The target is a SnoaL-like domain-containing protein from Gallaecimonas.

Target sequence: MRLLYLLFLLLSTAAMANQDPLLLARKYMQAYTAMDYGELEQLYHFDAVFEDPSAAVQGNSQKLAGRQAILGFLKKAQRGVGQIRFVENNHMVIGSWVILVGEYHYLVSGPQFGLGPQPVWIVVKGITELNVDTGNQQIRTHRDMLDYEALPEQLQ

Starting nanobody, numbered sequentially along the chain: EVQLQASGGGFVQPGGSLRLSCAASGYTSSLKGVGWFRQAPGKEREFVSAIIWGKRVTTYYADSVKGRFTISRDNSKNTVYLQMNSLRAEDTATYYCAPIPLGPMRGGLDDPDYWGQGTQVTVSS

Predicted structure:
Amino acid sequence: MRLLYLLFLLLSTAAMANQDPLLLARKYMQAYTAMDYGELEQLYHFDAVFEDPSAAVQGNSQKLAGRQAILGFLKKAQRGVGQIRFVENNHMVIGSWVILVGEYHYLVSGPQFGLGPQPVWIVVKGITELNVDTGNQQIRTHRDMLDYEALPEQLQ
Amino acid sequence: EVQLQASGGGFVQPGGSLRLSCAASGYTSSLKGVGWFRQAPGKEREFVSAIIWGKRVTTYYADSVKGRFTISRDNSKNTVYLQMNSLRAEDTATYYCAPIPLGPMRGGLDDPDYWGQGTQVTVSS
């Protein structure tokens, strides 16, 4: 009885540790889009990397190394953002890499973002690539490739 | 990459006027909007005005400057202007121009390499 119960507990914890990379990626995306920095602190690897080379078209290319650098950046970068949603249109899983194709929907401060006096929804399409660690239930890399050049056309 | 350079600041008495210029250079074909922002010492950067020229021209103003400031664009010079009238002491700041709209994932809002040097406006009191 006691030995079988311990074996069941070990099998249960092994099954939980053997998580689908896509499930971990979506858990991360929920925390990321909720702007839940406490949960994100647990989800980022100590040496995690966050980058958005596509933001260079707005003079804001990013590459951040380390959990604390990422959290500090997100807290500053997301000021004036009331809500974030990610609409996943497609995905690809290749080993520990999860590639999400979709749309970020941001509710942003109109004045802070140069969009008039009211909050405005903006949509940025693109790709988020995640390198995940299912063994530790953490994220090693978050890389965005987003179509910022389409934003002005969207507002016309 | 596009480069934006703000100029035209100076010293002015309350109630006076200045015109700021934002000159664009580099790969300007993707540039569809310019915003003016300002930062006073010890304060966070705030939005002032924007002009977007996609299919049509649309302008925006912060409430604090409406009726006093006018943004405009000269297509032939790749330059955006901010005409500032009825200036007040609280308009004292360094003024920056940047592409609009800004992406939601901006790094460090006070990074001088990202925003450039800006142009100082001082309204004496």

All structures and outcomes here are computed predictions, and none has been measured at the bench.

The first variant carries P104V in the binder's CDR3, and predicted affinity barely moves. Pro104 rests against Tyr106 on a target strand. Valine keeps that contact and also reaches the target's Ile122, but the extra hydrophobic contact brings no clear benefit. The starting design remains the baseline.

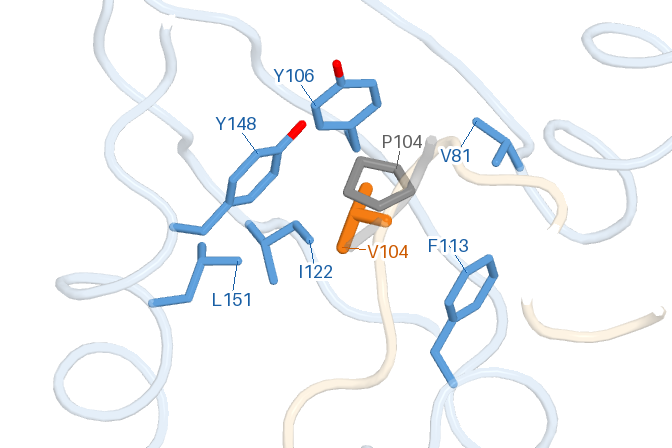
P104V near the target's Tyr106 and Ile122, with the old side chain gray, the new one orange and target residues blue. Dashes in these pictures mark polar contacts in a single prediction; the text counts only contacts that most of the models share.

Pairing G54V in CDR2 with P101V in CDR3 gives what is expected to be a weaker binder. Gly54 grazes the target's Glu153 and Gln156, while Pro101 nestles against its Leu115, Leu151, Pro152 and Leu155. The variant cannot be placed reliably on the target, so neither valine can be singled out.

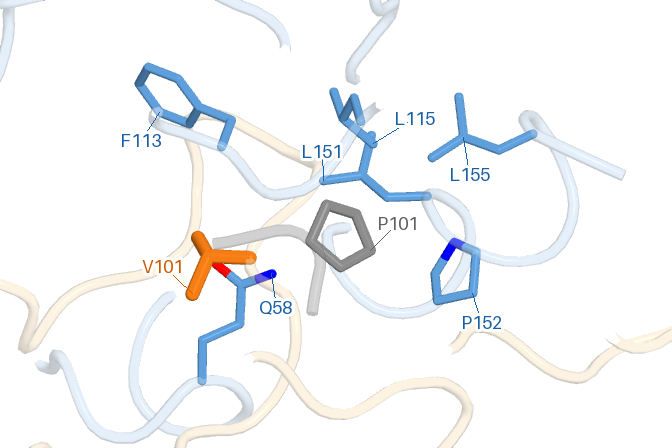
P101V laid onto the earlier pose, near the target's Leu151, Pro152 and Leu155.

With G54N and P104G, predicted affinity falls, and again no trustworthy pose emerges. Swapping the rigid Pro104 for glycine may loosen CDR3 and give up packing on the target's Tyr106, while asparagine may strain a CDR2 backbone suited to glycine.

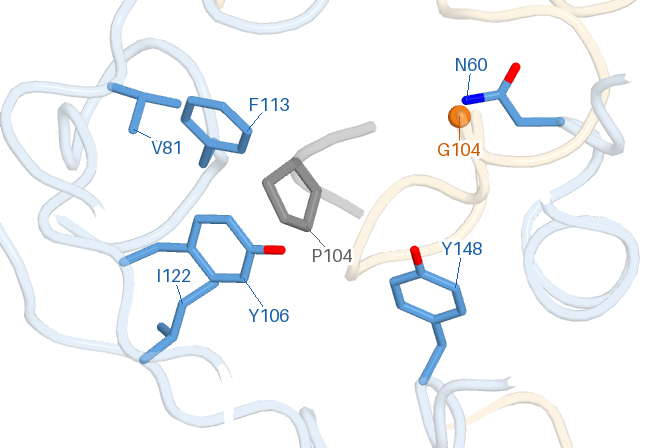
P104G laid onto the earlier pose, near the target's Tyr106 and Phe113.

The CDR3 mutations I100F and P101A leave predicted affinity about level. Phenylalanine, like the isoleucine before it, only skims the target's Phe113. Ala101 touches the target's Gln58 but gives up proline's hydrophobic contacts. The binder's Leu102 now reaches the target's Leu155, which may compensate. The baseline stays.

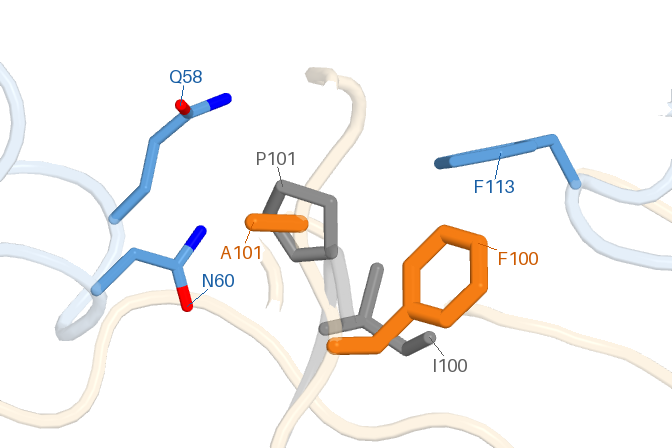
I100F and P101A with the target's Gln58 and Phe113, the old binder laid onto the new pose.

M105P, also in CDR3, is expected to bind about as well as the baseline. Methionine lies against the target's aromatic Phe50 and Phe73, whereas the shorter proline meets its Ala77. New contacts from the binder's Ile52 and Tyr60 to the target's Leu155 may offset the loss. The mutation is not kept.

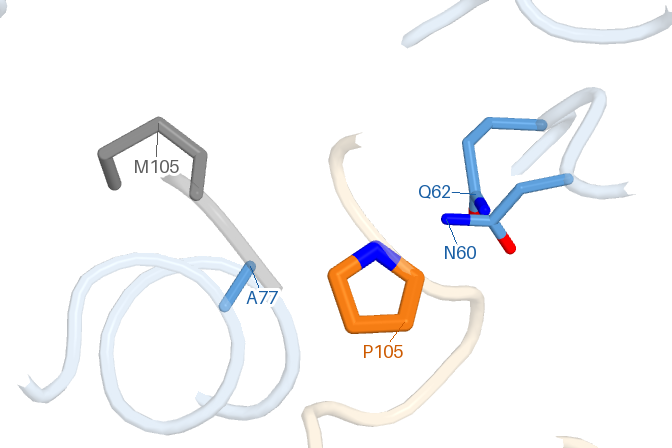
M105P beside the target's Ala77, the old binder laid onto the new pose.

Combining G54I with G108I in CDR3 lowers predicted affinity and leaves no convincing pose. Gly108 has no stable contact with the target and Gly54 hardly any, so contacts explain little. Branched side chains may interfere with backbone shapes that glycine adopts easily.

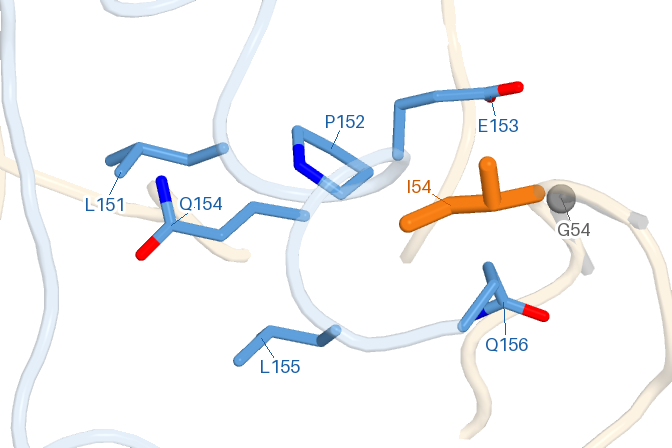
G54I laid onto the earlier pose, near the target's Glu153 and Gln156.

Next come G103S and D110Y, both in CDR3, and predicted affinity rises. Ser103 remains a light touch on the target's Gln58 and Phe113, now brushing its Tyr148 too. Asp110 had no lasting partner, but tyrosine lies against the target's Arg79, a pairing that suits an aromatic ring. The binder's Glu1 also gains a hydrogen bond to the backbone of the target's Asn60. The credit cannot be divided, and both mutations enter the baseline.

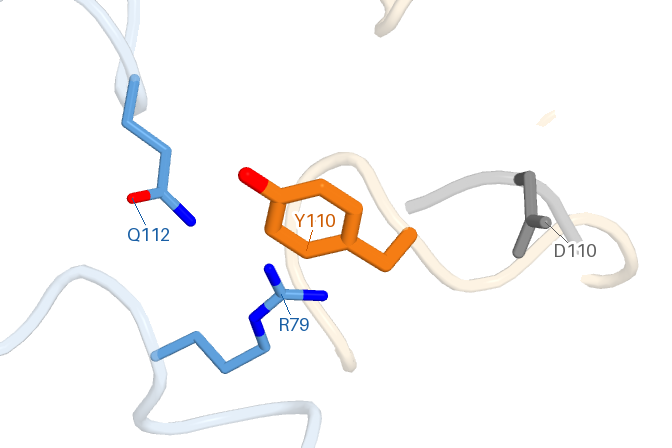
D110Y with the target's Arg79 and Gln112, the old binder laid onto the new pose.

G54T together with R106S in CDR3 is expected to be a weaker binder. Thr54 packs against the target's Pro152 but lacks the backbone hydrogen bond that Gly54 now makes to its Gln156. Serine gives up the contact between the binder's Arg106 and the target's Asn60. The nanobody shifts and its Glu1 loses its hold, and either mutation could be responsible.

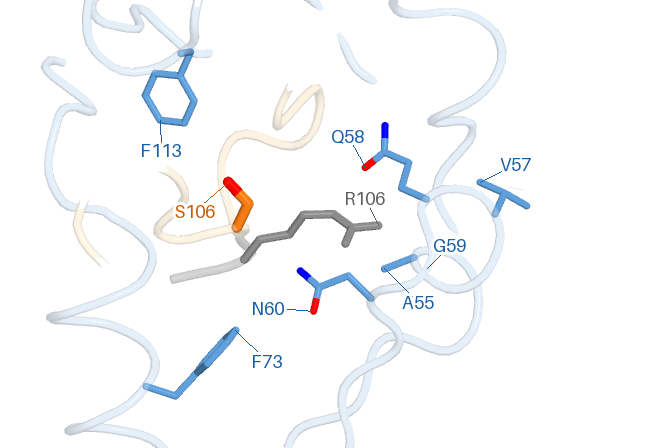
R106S near the target's Gln58, Asn60 and Phe113.

When R106A is made alone, predicted affinity also falls. Alanine only grazes the target's Ala77 and Gln112, the binder moves, and its Glu1 again leaves the target's Ala56, Gly59 and Asn60. In this baseline, the long arginine appears to help hold the pose by reaching Asn60.

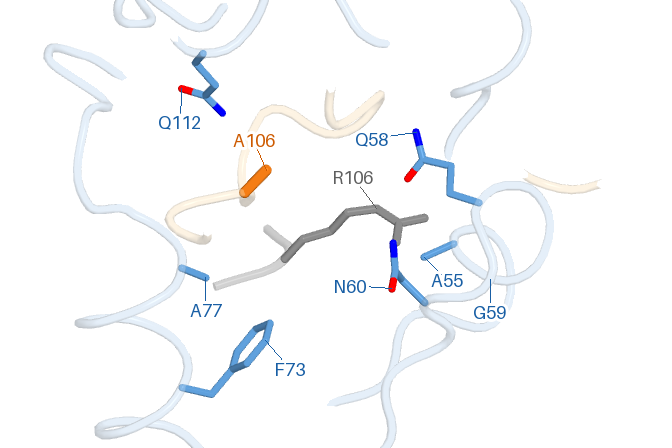
R106A near the target's Asn60, Ala77 and Gln112.

The CDR2 mutation I52G sends predicted affinity sharply down. Ile52 covers Pro152, Leu155 and Gln156 at the end of the target chain, with a backbone hydrogen bond to Gln156. Glycine has no side chain to offer, and no reliable pose is found, suggesting that hydrophobic bulk here anchors the nanobody.

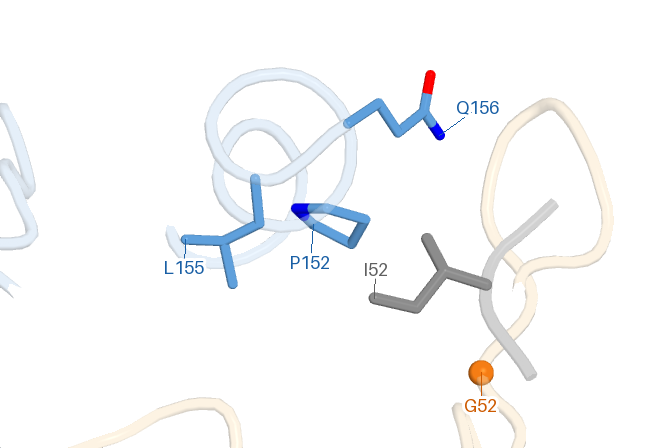
I52G with the target's Pro152, Leu155 and Gln156.

Y110E makes little difference to predicted affinity. Glutamate packs against the target's Arg79 much as tyrosine does, with no salt bridge appearing despite the opposite charges. An aromatic ring therefore seems optional here, and reaching Arg79 may be enough. The baseline keeps Tyr110.

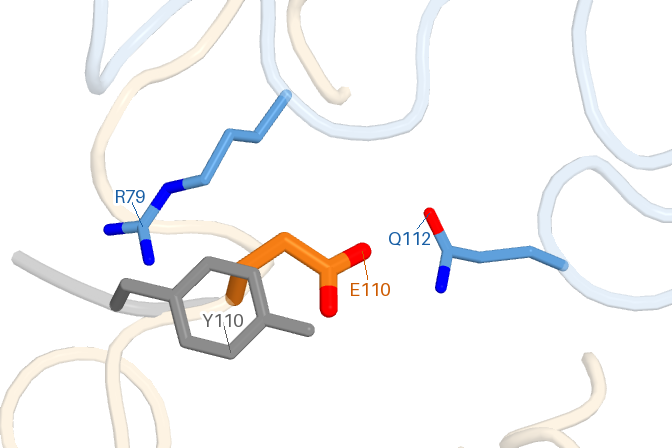
Y110E with the target's Arg79 and Gln112.

A variant with S30R in CDR1 and P104F is expected to bind more weakly. Arginine turns Ser30's hydrogen bond to the target's Glu149 into a salt bridge. Phenylalanine keeps proline's contacts with the target's Tyr106 and Val108 and adds Phe113 and Ile122. Both look attractive, so these contacts do not explain the drop, although the binder's Tyr114 does lose a hydrogen bond to the backbone of the target's Gln58.

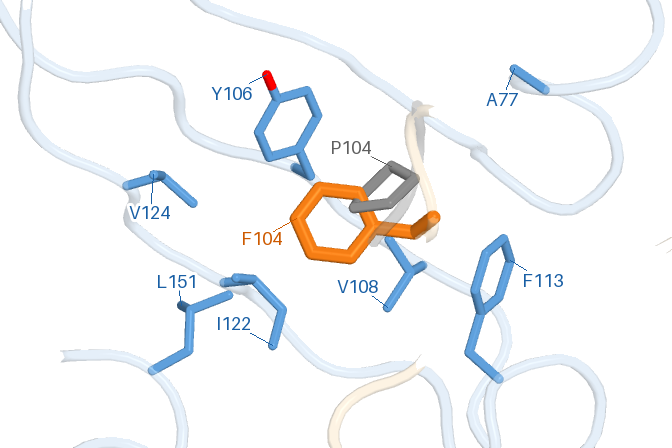
P104F among the target's Tyr106, Val108, Phe113 and Ile122.

With I100W alone, predicted affinity rises. Isoleucine only skims the target's Phe113, Gly114 and Pro152. Tryptophan packs against its Leu115 and Leu155 and hydrogen-bonds to the backbone of Phe113. The indole probably suits this spot because it combines a broad hydrophobic face with an NH donor, which the phenylalanine tried earlier lacks. Trp100 joins the baseline.

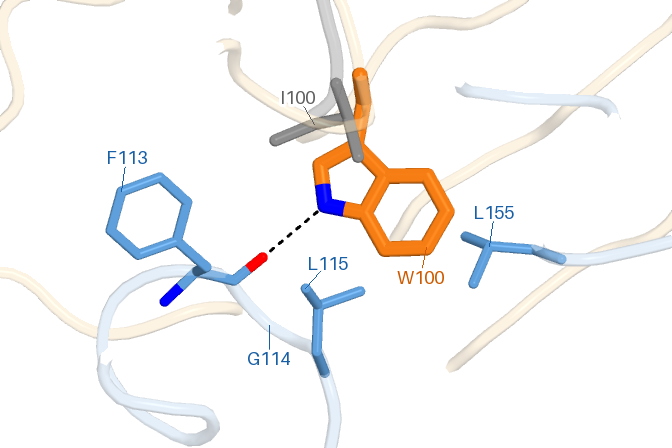
I100W with the target's Phe113, Leu115 and Leu155.

L31R in CDR1 plus P101H lowers predicted affinity. Position 31 makes only glancing contact before and after. His101 abandons proline's hydrophobic partners, the target's Leu151, Pro152 and Leu155, and hydrogen-bonds to its Asn60 instead. The pose shifts and the binder's Glu1 loses its hydrogen bonds. A polar ring may fit the hydrophobic patch poorly, though Arg31 could also contribute.

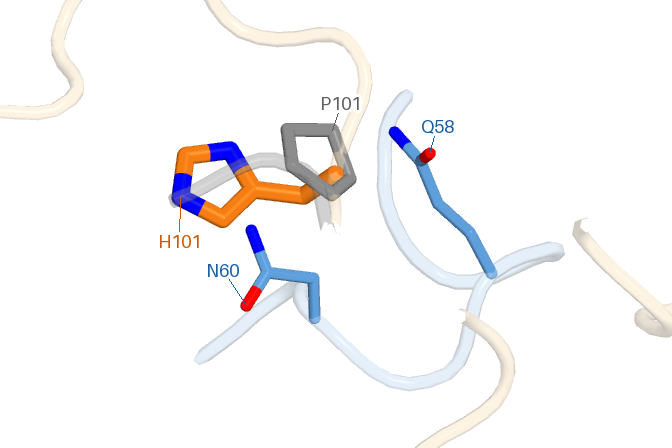
P101H with the target's Gln58 and Asn60, the old binder laid onto the new pose.

The CDR3 pair P99S and R106F is expected to be a much weaker binder. In the current baseline, Pro99 rests on the target's Gln58, and Arg106 sits among its Ala55, Phe73 and Tyr148, forming salt bridges with its Asp52 and Asp144. The variant has no dependable pose. A rigid, uncharged ring may fit that acidic site badly, and serine may let the base of the loop relax.

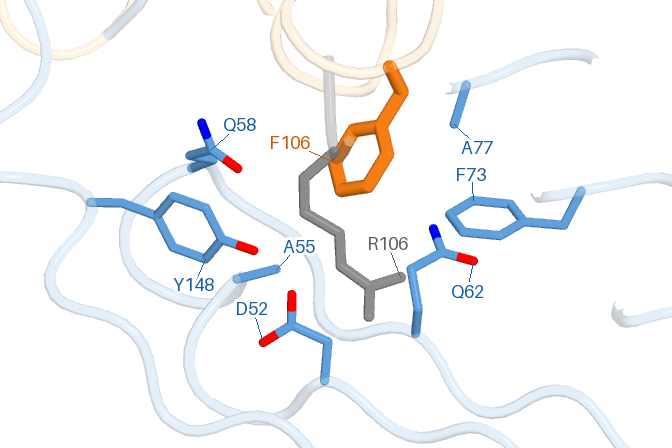
R106F among the target's Asp52, Gln58, Phe73 and Tyr148.

Predicted affinity falls steeply with P99D and Y110V. Aspartate loses proline's contact with the target's Gln58, and valine meets the target's Lys76 in place of Arg79. The binder's Glu1 also loses hydrogen bonds to the target's Asn60 and Ser61. Both variants that replace Pro99 fare badly, hinting that it shapes CDR3, but neither isolates it.

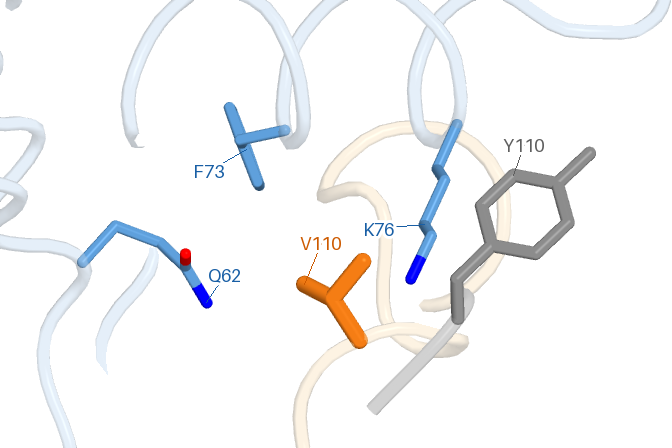
Y110V near the target's Lys76, the old binder laid onto the new pose.

P104V returns on the current baseline, and this time predicted affinity falls. Pro104 now packs against the target's Tyr106, Val108, Phe113 and Ile122. Valine keeps only Phe113, and the binder shifts. A swap that was neutral at the start has become costly, perhaps because the loop now fits more closely and relies on proline's shape.

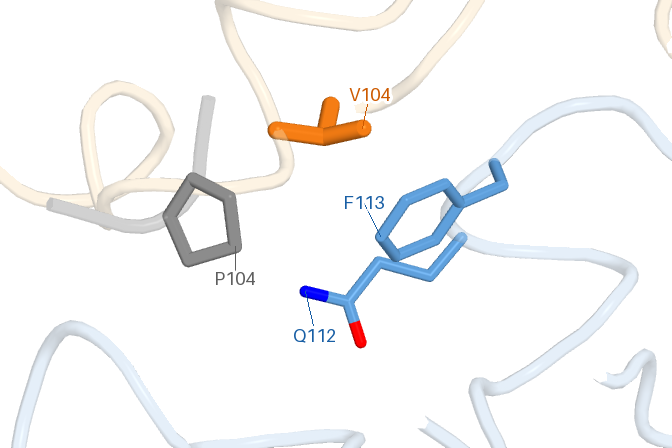
P104V with the target's Gln112 and Phe113, the old binder laid onto the new pose.

I52L with R106A is expected to be a stronger binder. Leucine preserves isoleucine's packing on the target's Pro152, Leu155 and Gln156. Ala106 gives up the salt bridges but still touches the target's Ala55, Gln58 and Tyr148 and keeps a backbone hydrogen bond to its Asn60. R106A was unfavorable before, so Trp100 or Leu52 may now steady the pose without arginine. Neither mutation can claim the gain alone, and both are kept.

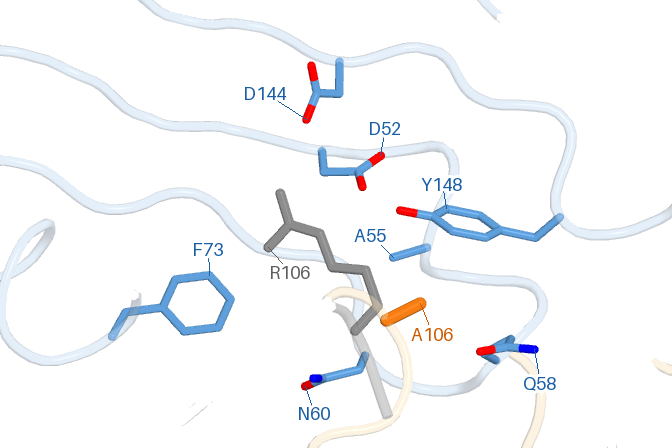
R106A among the target's Asp52, Ala55, Gln58, Asn60 and Tyr148.

This last variant is the best overall. It carries I52L, I100W, G103S, R106A and D110Y, has a confidently modelled interface, and is predicted to bind far more strongly than the starting nanobody.

Final sequence: EVQLQASGGGFVQPGGSLRLSCAASGYTSSLKGVGWFRQAPGKEREFVSAILWGKRVTTYYADSVKGRFTISRDNSKNTVYLQMNSLRAEDTATYYCAPWPLSPMAGGLYDPDYWGQGTQVTVSS

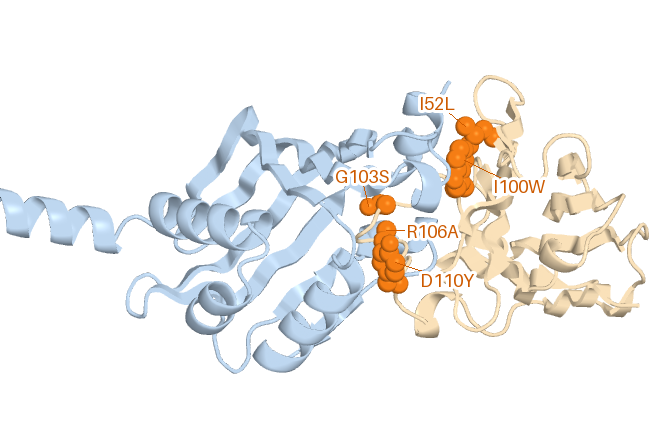
The final complex, with the target pale blue, the binder pale orange and side chains that differ from the start as orange spheres.

Against this target, the predictions favor hydrophobic coverage of its Leu115, Leu151, Pro152 and Leu155. The binder supplies this with a branched aliphatic residue at position 52, proline at 101 and tryptophan at 100, which also hydrogen-bonds to the backbone of the target's Phe113. Further along CDR3, Pro104 fits against the target's Tyr106 and Val108, and Met105 against its Phe50 and Phe73, although proline was tolerated at 105 early on.

The polar side of the modelled interface centers on the target's Gln58 and Asn60, held by CDR3 backbone hydrogen bonds and the binder's Glu1. Binder position 110 accepts tyrosine or glutamate against the target's Arg79. Position 106 depends on context, with arginine favored earlier and alanine working alongside Trp100 and Leu52.

The predictions argue against stripping the side chain from binder position 52 or replacing Pro104 once the loop fits closely. They also suggest keeping Gly54 and Pro99, though these were only changed along with other residues. Extra contacts or a new salt bridge do not guarantee higher predicted affinity, and mutations that shift the pose and dislodge Glu1 consistently lower it.